Researcher: The target is thioredoxin from Oceanispirochaeta: MTDLKDMQEIQDLMSSDGFHLFYLSRPACGVCTAVKEKVLVLLEDFPHIDSYYVNLDLVPEAAGQFSIFTIPAILLYVNGSEYVREARYLSITDLEHQIRRPYELAFNPS

The starting minibinder is: SRRERLERQLDKYEREFEDYLKNKFRDFRRRMEREGEDEEEYREFMREVREEIDFFKRAREHYLERIRQ

Modelled complex:
Amino acid sequence: MTDLKDMQEIQDLMSSDGFHLFYLSRPACGVCTAVKEKVLVLLEDFPHIDSYYVNLDLVPEAAGQFSIFTIPAILLYVNGSEYVREARYLSITDLEHQIRRPYELAFNPS
Amino acid sequence: SRRERLERQLDKYEREFEDYLKNKFRDFRRRMEREGEDEEEYREFMREVREEIDFFKRAREHYLERIRQ
């Protein structure tokens, strides 16, 4: 995951073409470390997804701007549009199901 | 309107956070009943809850800034 450190950088990537996954967390969140590791393992199956870590201690305004009220949270942006939002009870299985459909359409259409 | 839509979404997020906390307290109470009450675990649980409430409050303040825009 690439660390993002300012709001403009986040918003520029959100408006970009491609698959951009944002993992939003804080260093003090104990469960967030374990969930981050599971997400990294999941993304091994999706090599065309670029992934980013947003430290909400460094970019606190992102929480309100993107409506993140509990952590950890995941946003998937596809070609400038929000496609996946998991912000409360993260399930890796549900996340995979939501990612796989648009991913296969984009990279495995036949 | 845009403002009314954002206000309704905030109300939804507030209710969802309240439900999240209720479930979190219920799960903690069940664990303490099963394993026995432990003052240190209670203090750690309450510290975590206070941090989550503080996070929600700060996120809400930034969200309200969006409504003004």
């Amino acid at each position: 995951m690439t660390d993002l450190k300012d709001m403009q950088e986040i918003q520029d990537l959100m408006s970009s073409d491609g698959f951009h996954l944002f993992y939003l967390s804080r260093p003090a969140c104990g469960v967030c470390t374990a969930v981050k590791e599971k997400v990294l393992v999941l993304l091994e199956d999706f090599p065309h997804i670029d992934s980013y870590y947003v430290n909400l201690d460094l970019v606190p305004e992102a929480a309100g701007q993107f409506s993140i009220f509990t952590i950890p949270a995941i946003l998937l942006y596809v070609n400038g549009s929000e496609y996946v939002r998991e912000a409360r009870y993260l399930s890796i299985t549900d996340l995979e199901h939501q990612i796989r459909r648009p991913y296969e359409l984009a990279f495995n259409p036949s | 309107s845009r403002r009314e839509r954002l206000e309704r979404q905030l109300d939804k997020y507030e209710r969802e956070f309240e439900d999240y906390l209720k479930n979190k307290f219920r799960d903690f109470r069940r664990r303490m009943e099963r394993e026995g009450e432990d003052e240190e675990e209670y203090r750690e649980f309450m510290r975590e809850v206070r941090e989550e409430i503080d996070f929600f409050k700060r996120a809400r303040e930034h969200y309200l800034e969006r409504i003004r825009q």

Modeller: All structures and outcomes here are computed predictions, with none confirmed by experiment.

Researcher: The first step is Y13S, F55M and F56W. Binder Y13, on helix 1, touches target S67 and F69. On helix 2, F56 also meets target F69, while F55 lies against target R26, L56, A63 and F69 through I71. Do these substitutions hurt predicted binding?

Modeller: Yes, they hurt it, so the starting design stays. No reliable pose emerges. Changing three aromatic residues around target F69 may disrupt its packing, but none can be blamed alone.

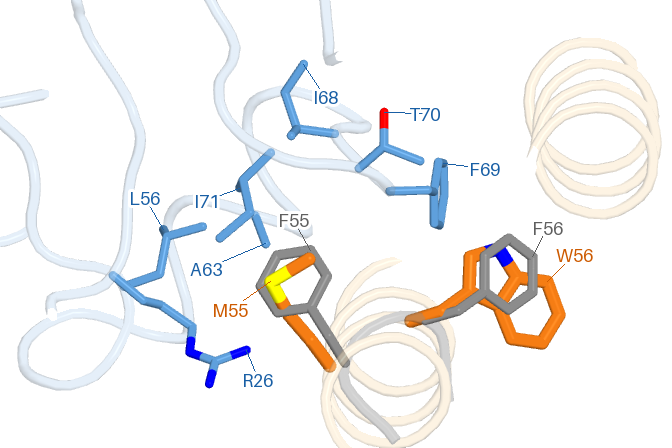
F55M and F56W near target R26, L56 and F69, with old side chains gray, new ones orange and target residues blue. Throughout, dashed lines are the polar contacts of just the one model drawn; the text counts only contacts that most of the models share.

Researcher: Next come F55L, R58E and R66S on helix 2. F55 covers that same patch, R58 sits near target R26, and R66 hydrogen-bonds to target S67 and the G64 and Q65 backbone. Do they improve predicted recognition?

Modeller: No, recognition worsens, and they are dropped. The binder cannot be placed with confidence, so lost packing and hydrogen bonds from shorter side chains are only a possible explanation.

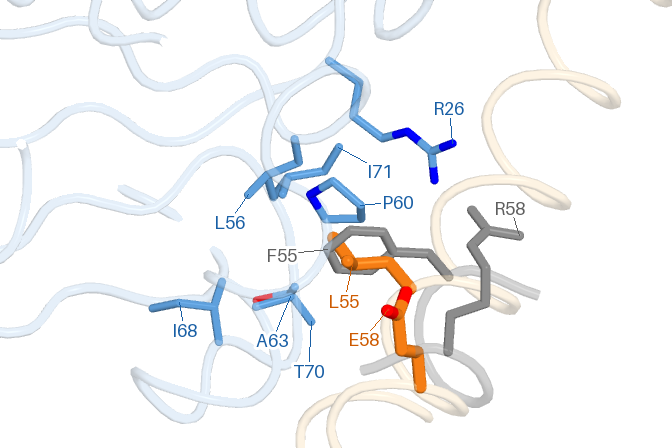
F55L and R58E beside target R26, L56, P60 and I71.

Researcher: On helix 1, E16 forms a salt bridge with target R88. Is modelled binding stronger or weaker with E16K?

Modeller: Much stronger, and this becomes the running best. The pose shifts and K16 rests on target S67. Binder Y13 gains packing on target A63 and G64 and a hydrogen bond to the I68 backbone, while binder L10, F17 and Y20 each lose a contact. Reversing the charge probably releases helix 1 from target R88, letting it settle in a better position.

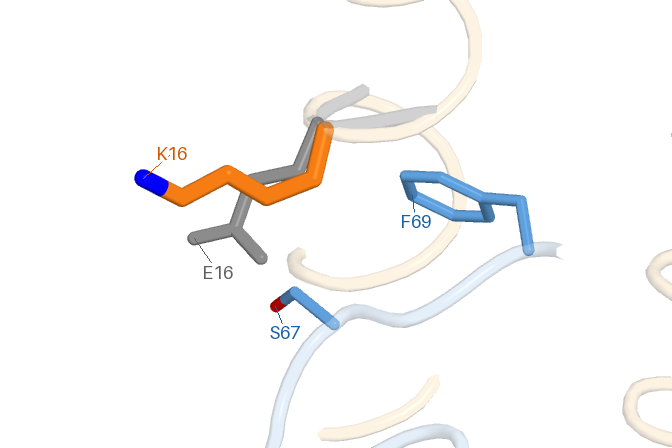
E16K near target S67 and F69, with the old binder laid onto the new pose.

Researcher: Binder F55 now touches target R26, L56, A63 and I68 through I71, and H62 touches target P60. Could you check whether F55I with H62W gives the target a stronger predicted partner?

Modeller: Yes, a stronger partner, and both carry forward. I55 touches just target R26 and I71, while W62 packs against and hydrogen-bonds to target E61. Binder E48 also replaces E52 in a salt bridge with target R88. A compact branched residue and a broad indole may seat helix 2 better, though their contributions cannot be separated.

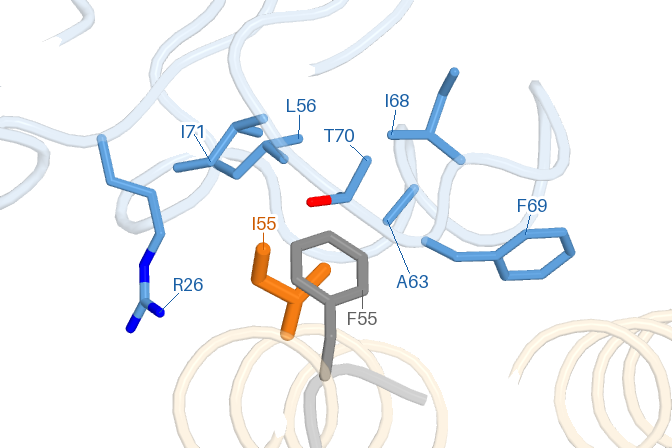
F55I among target R26, L56, F69 and I71.

Researcher: Suppose E44A, E52D and E61R are introduced on helix 2. Binder E44 and E61 have no lasting target contact, while E52 touches target F69 and hydrogen-bonds to T70. What happens to predicted binding?

Modeller: It improves, making this the running best. D52 keeps those contacts, and binder Y20 and I55 gain packing on target T70. A44 and R61 make no stable contact. The shorter aspartate may allow a closer fit, or the reduced negative charge may help; the step does not distinguish these.

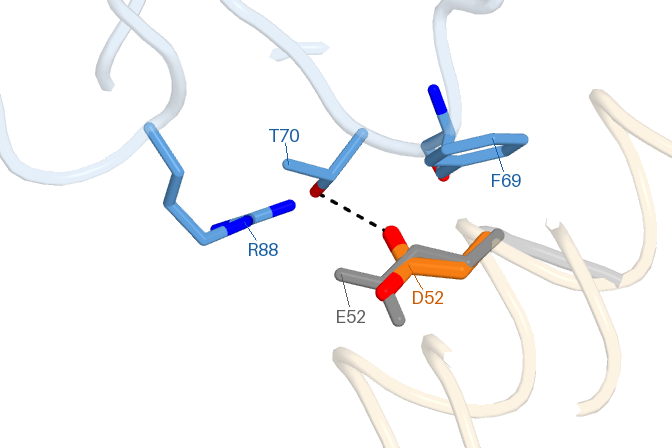
E52D beside target F69, T70 and R88.

Researcher: Binder E51 forms a salt bridge with target R88, and I55 touches target R26, T70 and I71. Is E51W with I55M a predicted improvement over the running best?

Modeller: No, it is a large step backward. W51 reaches target R26, A28, C29 and I71, and M55 lies on target I68, F69 and T70. The new packing apparently fails to make up for losing the salt bridge, the isoleucine's fit, or both.

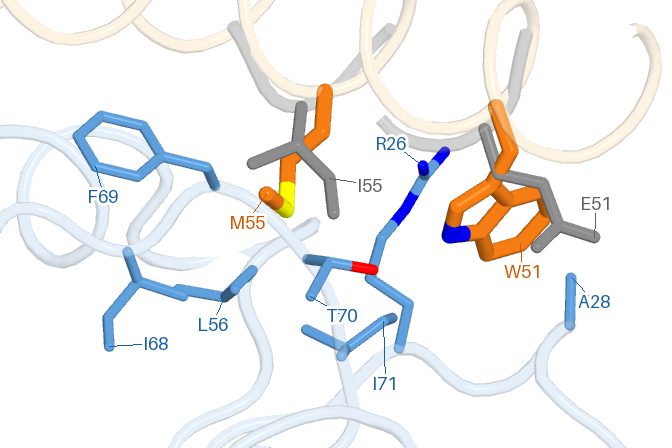
I55M and E51W near target R26, A28, F69 and I71.

Researcher: Binder Y13 touches target A63, G64, S67 and F69 and bonds to the I68 backbone. R58 pairs with target D57, and W62 rests on target E61. Do Y13L, R58F and W62R hurt modelled binding?

Modeller: Yes, badly. The pose shifts, L13 retains only target F69, and neither F58 nor R62 holds a contact. Binder Y63 also loses target G64 and Q65. Removing supports from both helices at once probably unseats the binder.

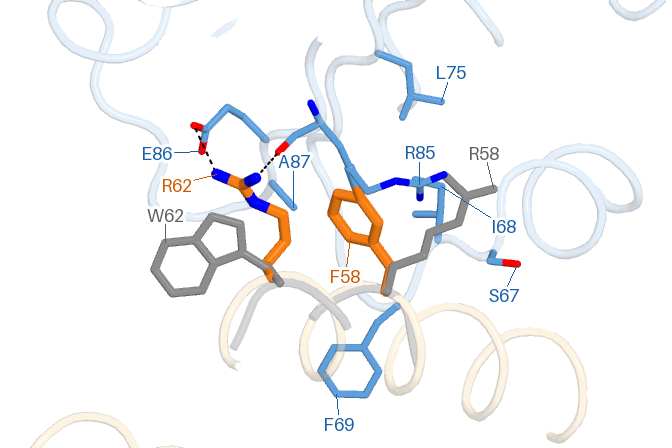
R58F and W62R, with the old binder laid onto the new pose and target S67, F69 and R85 among the residues drawn.

Researcher: On helix 2, Y63 lies against target G64 and hydrogen-bonds to Q65. Does Y63H confer better predicted recognition?

Modeller: No, recognition worsens sharply. H63 only grazes target E61, G64 and Q65, and binder Y13 loses its bond to the target I68 backbone. Histidine seems too short to replace tyrosine here, and the effect appears to spread to the other helix.

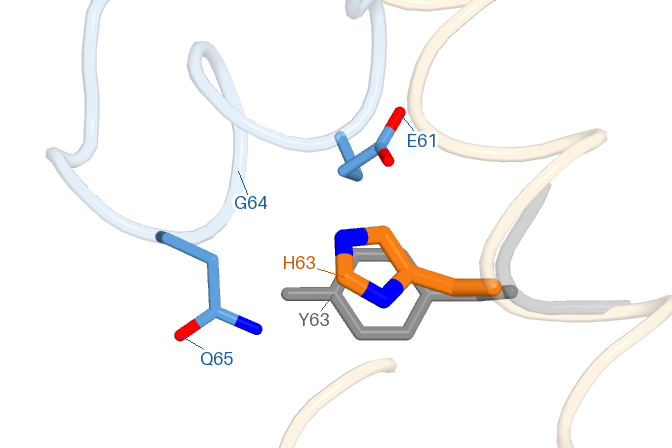
Y63H beside target E61, G64 and Q65.

Researcher: F17, on helix 1, leans on target F69. Which word fits the expected binding of F17L, stronger or weaker?

Modeller: Neither; it is about equal, so F17 stays. L17 still meets target F69, although binder I55 loses target R26. Hydrophobic bulk seems sufficient at this position, even without a ring.

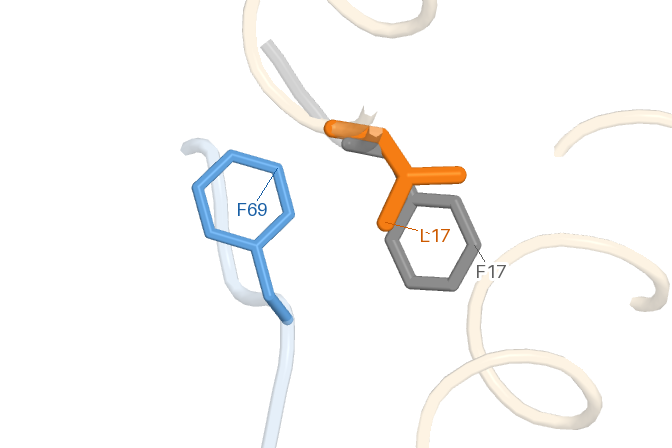
F17L next to target F69.

Researcher: Binder D52 touches target F69 and hydrogen-bonds to T70, while R58 pairs with target D57 close to R26. Could you check whether D52T with R58N makes a stronger predicted partner?

Modeller: No, an equivalent one, and neither is kept. T52 hydrogen-bonds to the target F69 backbone, N58 hardly reaches the target, and binder D54 loses its salt bridge to target R26. New hydrogen bonds and less repulsion from target R26 may offset the losses.

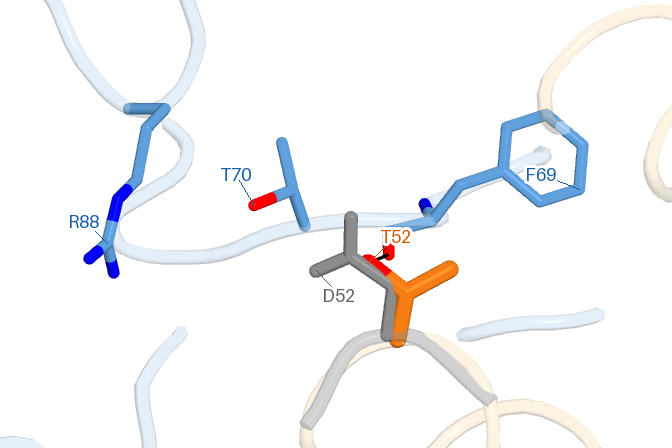
D52T near target F69, T70 and R88.

Researcher: Suppose Y13H and K16R are introduced. Y13 sits on the target patch around G64 and bonds to the I68 backbone, and K16 now touches target F69. What happens to modelled binding?

Modeller: It changes little, so the running best holds. H13 keeps target G64 and F69 but lacks the backbone bond, while R16 keeps target F69 and adds a hydrogen bond to S67. Histidine's ring may preserve enough packing, or arginine may compensate for a loss.

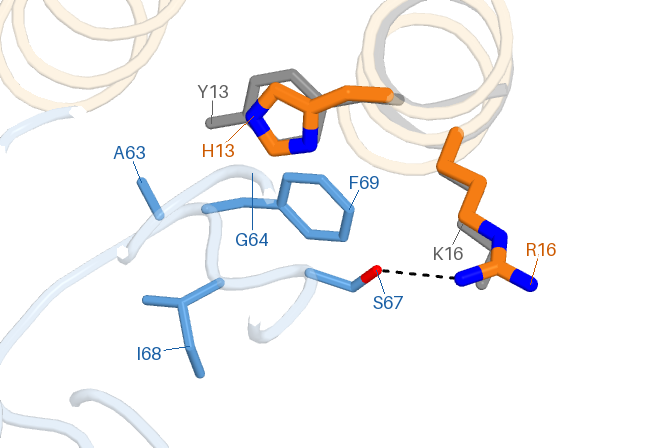
Y13H and K16R beside target G64, S67, I68 and F69.

Researcher: On helix 1, Q9 just brushes target Q65 and Y13 occupies that same patch. I55 meets target R26, T70 and I71. Is the Q9S, Y13W and I55M variant a predicted improvement?

Modeller: No, it falls far behind. S9 makes no lasting contact, W13 loses target S67 and the backbone bond, and M55 spreads onto target L56, I68 and F69 while leaving I71. Both variants containing M55 lose that residue's contact with target I71 and fare poorly, which suggests a worse fit, though neither isolates it.

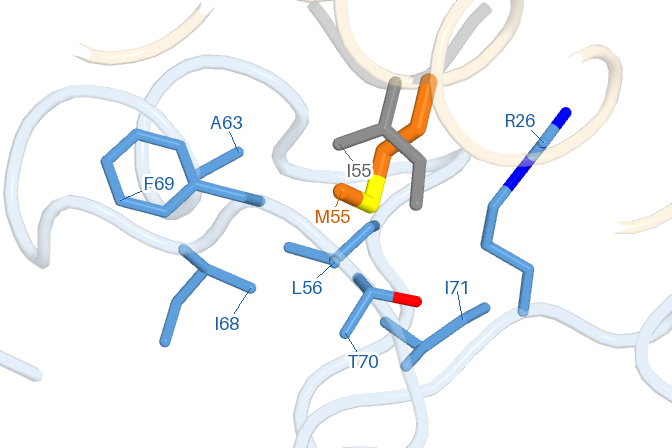
I55M among target R26, L56, F69 and I71.

Researcher: Binder K16 touches target F69, I55 touches target R26, T70 and I71, and W62 covers target E61. Do K16R, I55F and W62G hurt predicted binding?

Modeller: Yes, severely. R16 bonds to target S67 and F55 regains its broad patch, but G62 scarcely reaches target P60, and binder D52 loses its hold on target T70. Since R16 is tolerated alongside H13, the helix 2 substitutions are the likelier cause.

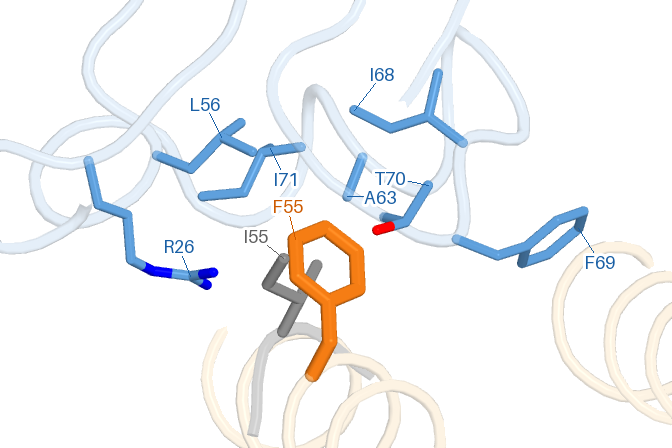
I55F near target R26, A63, T70 and I71.

Researcher: Y13 has its ring against target A63, G64, S67 and F69, plus the I68 backbone bond. Does Y13Q alone improve computed recognition?

Modeller: No, recognition is far worse. Q13 hydrogen-bonds to target S67 and the G64 backbone but gives up A63, I68 and F69. Binder Y20 and Y63 lose packing too. Polar bonds apparently cannot replace a suitably sized ring spanning target G64 and F69.

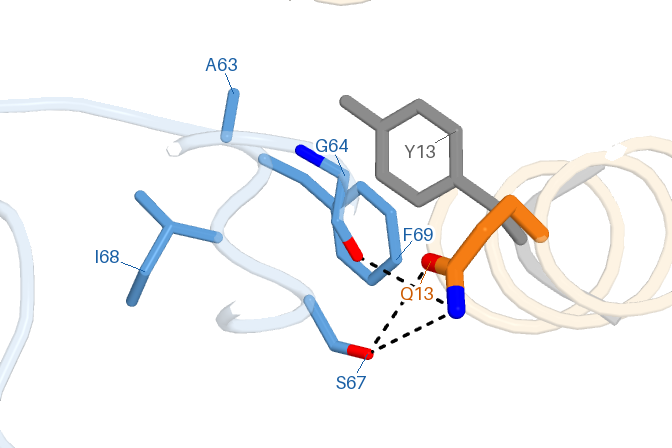
Y13Q beside target A63, G64, S67, I68 and F69.

Researcher: Binder F17 touches target F69, while E48, on helix 2, lies against target R88 and hydrogen-bonds to Y89. Is predicted binding stronger or weaker with F17M and E48M?

Modeller: About equal, and neither carries forward. M17 keeps target F69, again suggesting that several hydrophobic residues serve there. M48 keeps target R88 without the Y89 bond, while binder K16 gains a bond to target S67, so the lost bond looks dispensable or compensated.

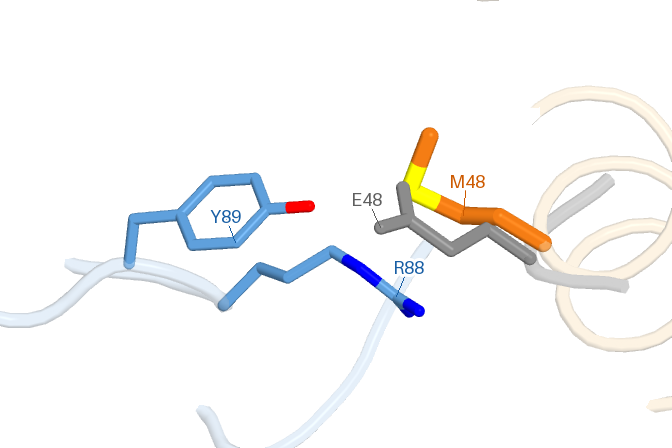
E48M next to target R88 and Y89.

Researcher: Binder K16 rests on target F69, I55 on target R26, T70 and I71, and W62 on target E61. Could you check whether K16E, I55F and W62F give a stronger modelled partner?

Modeller: No, a much weaker one. The pose shifts, E16 pairs with target R88 again, and binder Y13 loses target A63, G64 and the I68 bond. F55 packs broadly and F62 meets target P60 and E61. This largely reverses the contact changes of E16K, supporting the idea that this salt bridge holds a poorer pose, though the other substitutions may contribute.

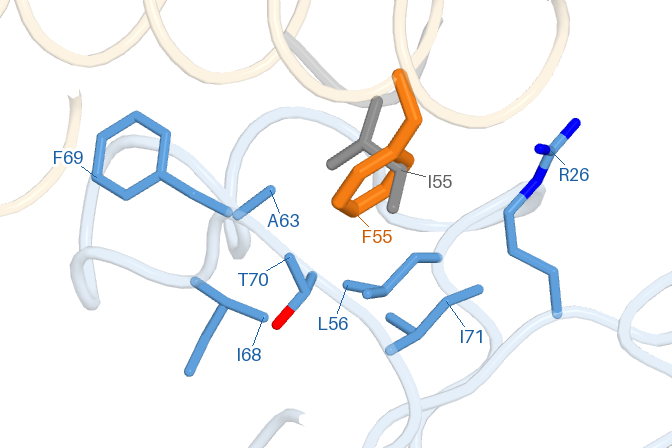
I55F among target R26, L56, F69 and I71.

Researcher: Suppose K16R, Y20M and E48R are introduced. K16 touches target F69, Y20 on the same helix touches target F69 and T70, and E48 meets target R88 and Y89. What happens to expected binding?

Modeller: It weakens greatly. R16 adds a bond to target S67, and M20 keeps only target F69. R48 retains both neighbours but brings positive charge beside target R88. Since neutral M48 is tolerated, repulsion is a plausible cause, as is losing the ring of Y20.

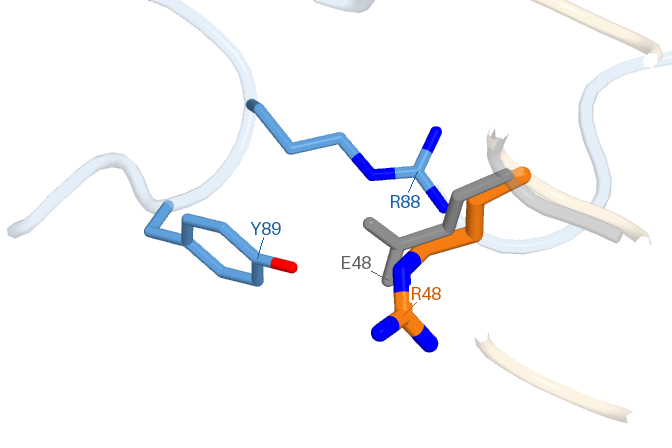
E48R beside target R88 and Y89.

Researcher: Binder Y20 lies on target F69 and T70, W62 on target E61, and Y63 on target G64 with a bond to Q65. Is the Y20M, W62H and Y63T variant a predicted improvement?

Modeller: No, it is a long way behind, with no trustworthy pose to explain why. Shortening Y63 is already costly alone, so it may contribute, but three large aromatic residues change together.

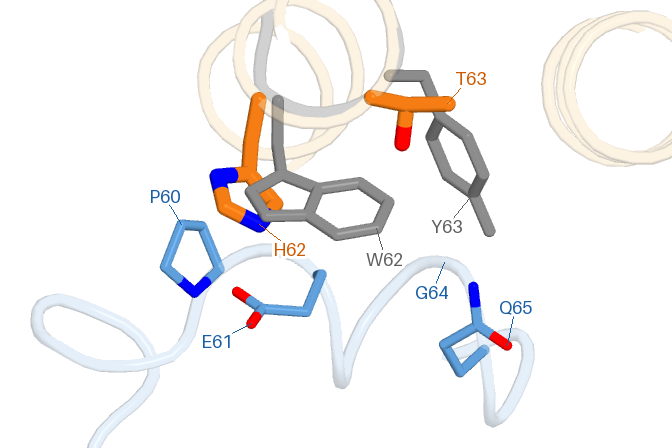
W62H and Y63T near target P60, E61, G64 and Q65, with the variant laid onto the earlier design's pose.

Researcher: Which design is best overall?

Modeller: The one carrying E16K, E44A, E52D, F55I, E61R and H62W. Its predicted binding is far better than the start's, and its interface is modelled with confidence. Its sequence is: SRRERLERQLDKYERKFEDYLKNKFRDFRRRMEREGEDEEEYRAFMREVREDIDIFKRARRWYLERIRQ

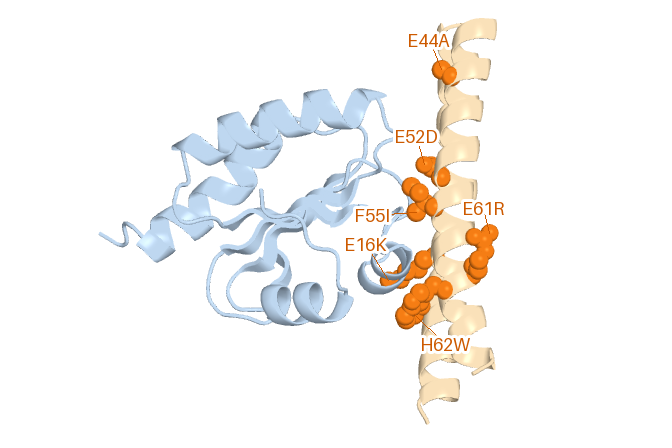
The final complex, with the target pale blue, the binder pale orange and side chains that differ from the start as orange spheres.

Researcher: What does this target want from a binder?

Modeller: The predictions favor packing both helices around the target stretch from A63 to I71, especially F69. On the binder, they favor tyrosines at 13 and 63, combining flat rings with hydrogen bonds, though histidine at 13 passes alongside R16. Position 16 suits a positive residue, 17 accepts several hydrophobic ones, and 20 is best left as tyrosine.

On helix 2, they favor isoleucine at 55 together with tryptophan at 62, a short hydrogen-bonding residue at 52, and acidic or neutral 48 with acidic 51 facing target R88. They disfavor glutamate at 16, glutamine at 13 and shorter residues at 63. With less certainty, since these come in combinations, they also disfavor arginine at 48, tryptophan at 13 or 51, and methionine or phenylalanine at 55, even where the side chain touches more of the target.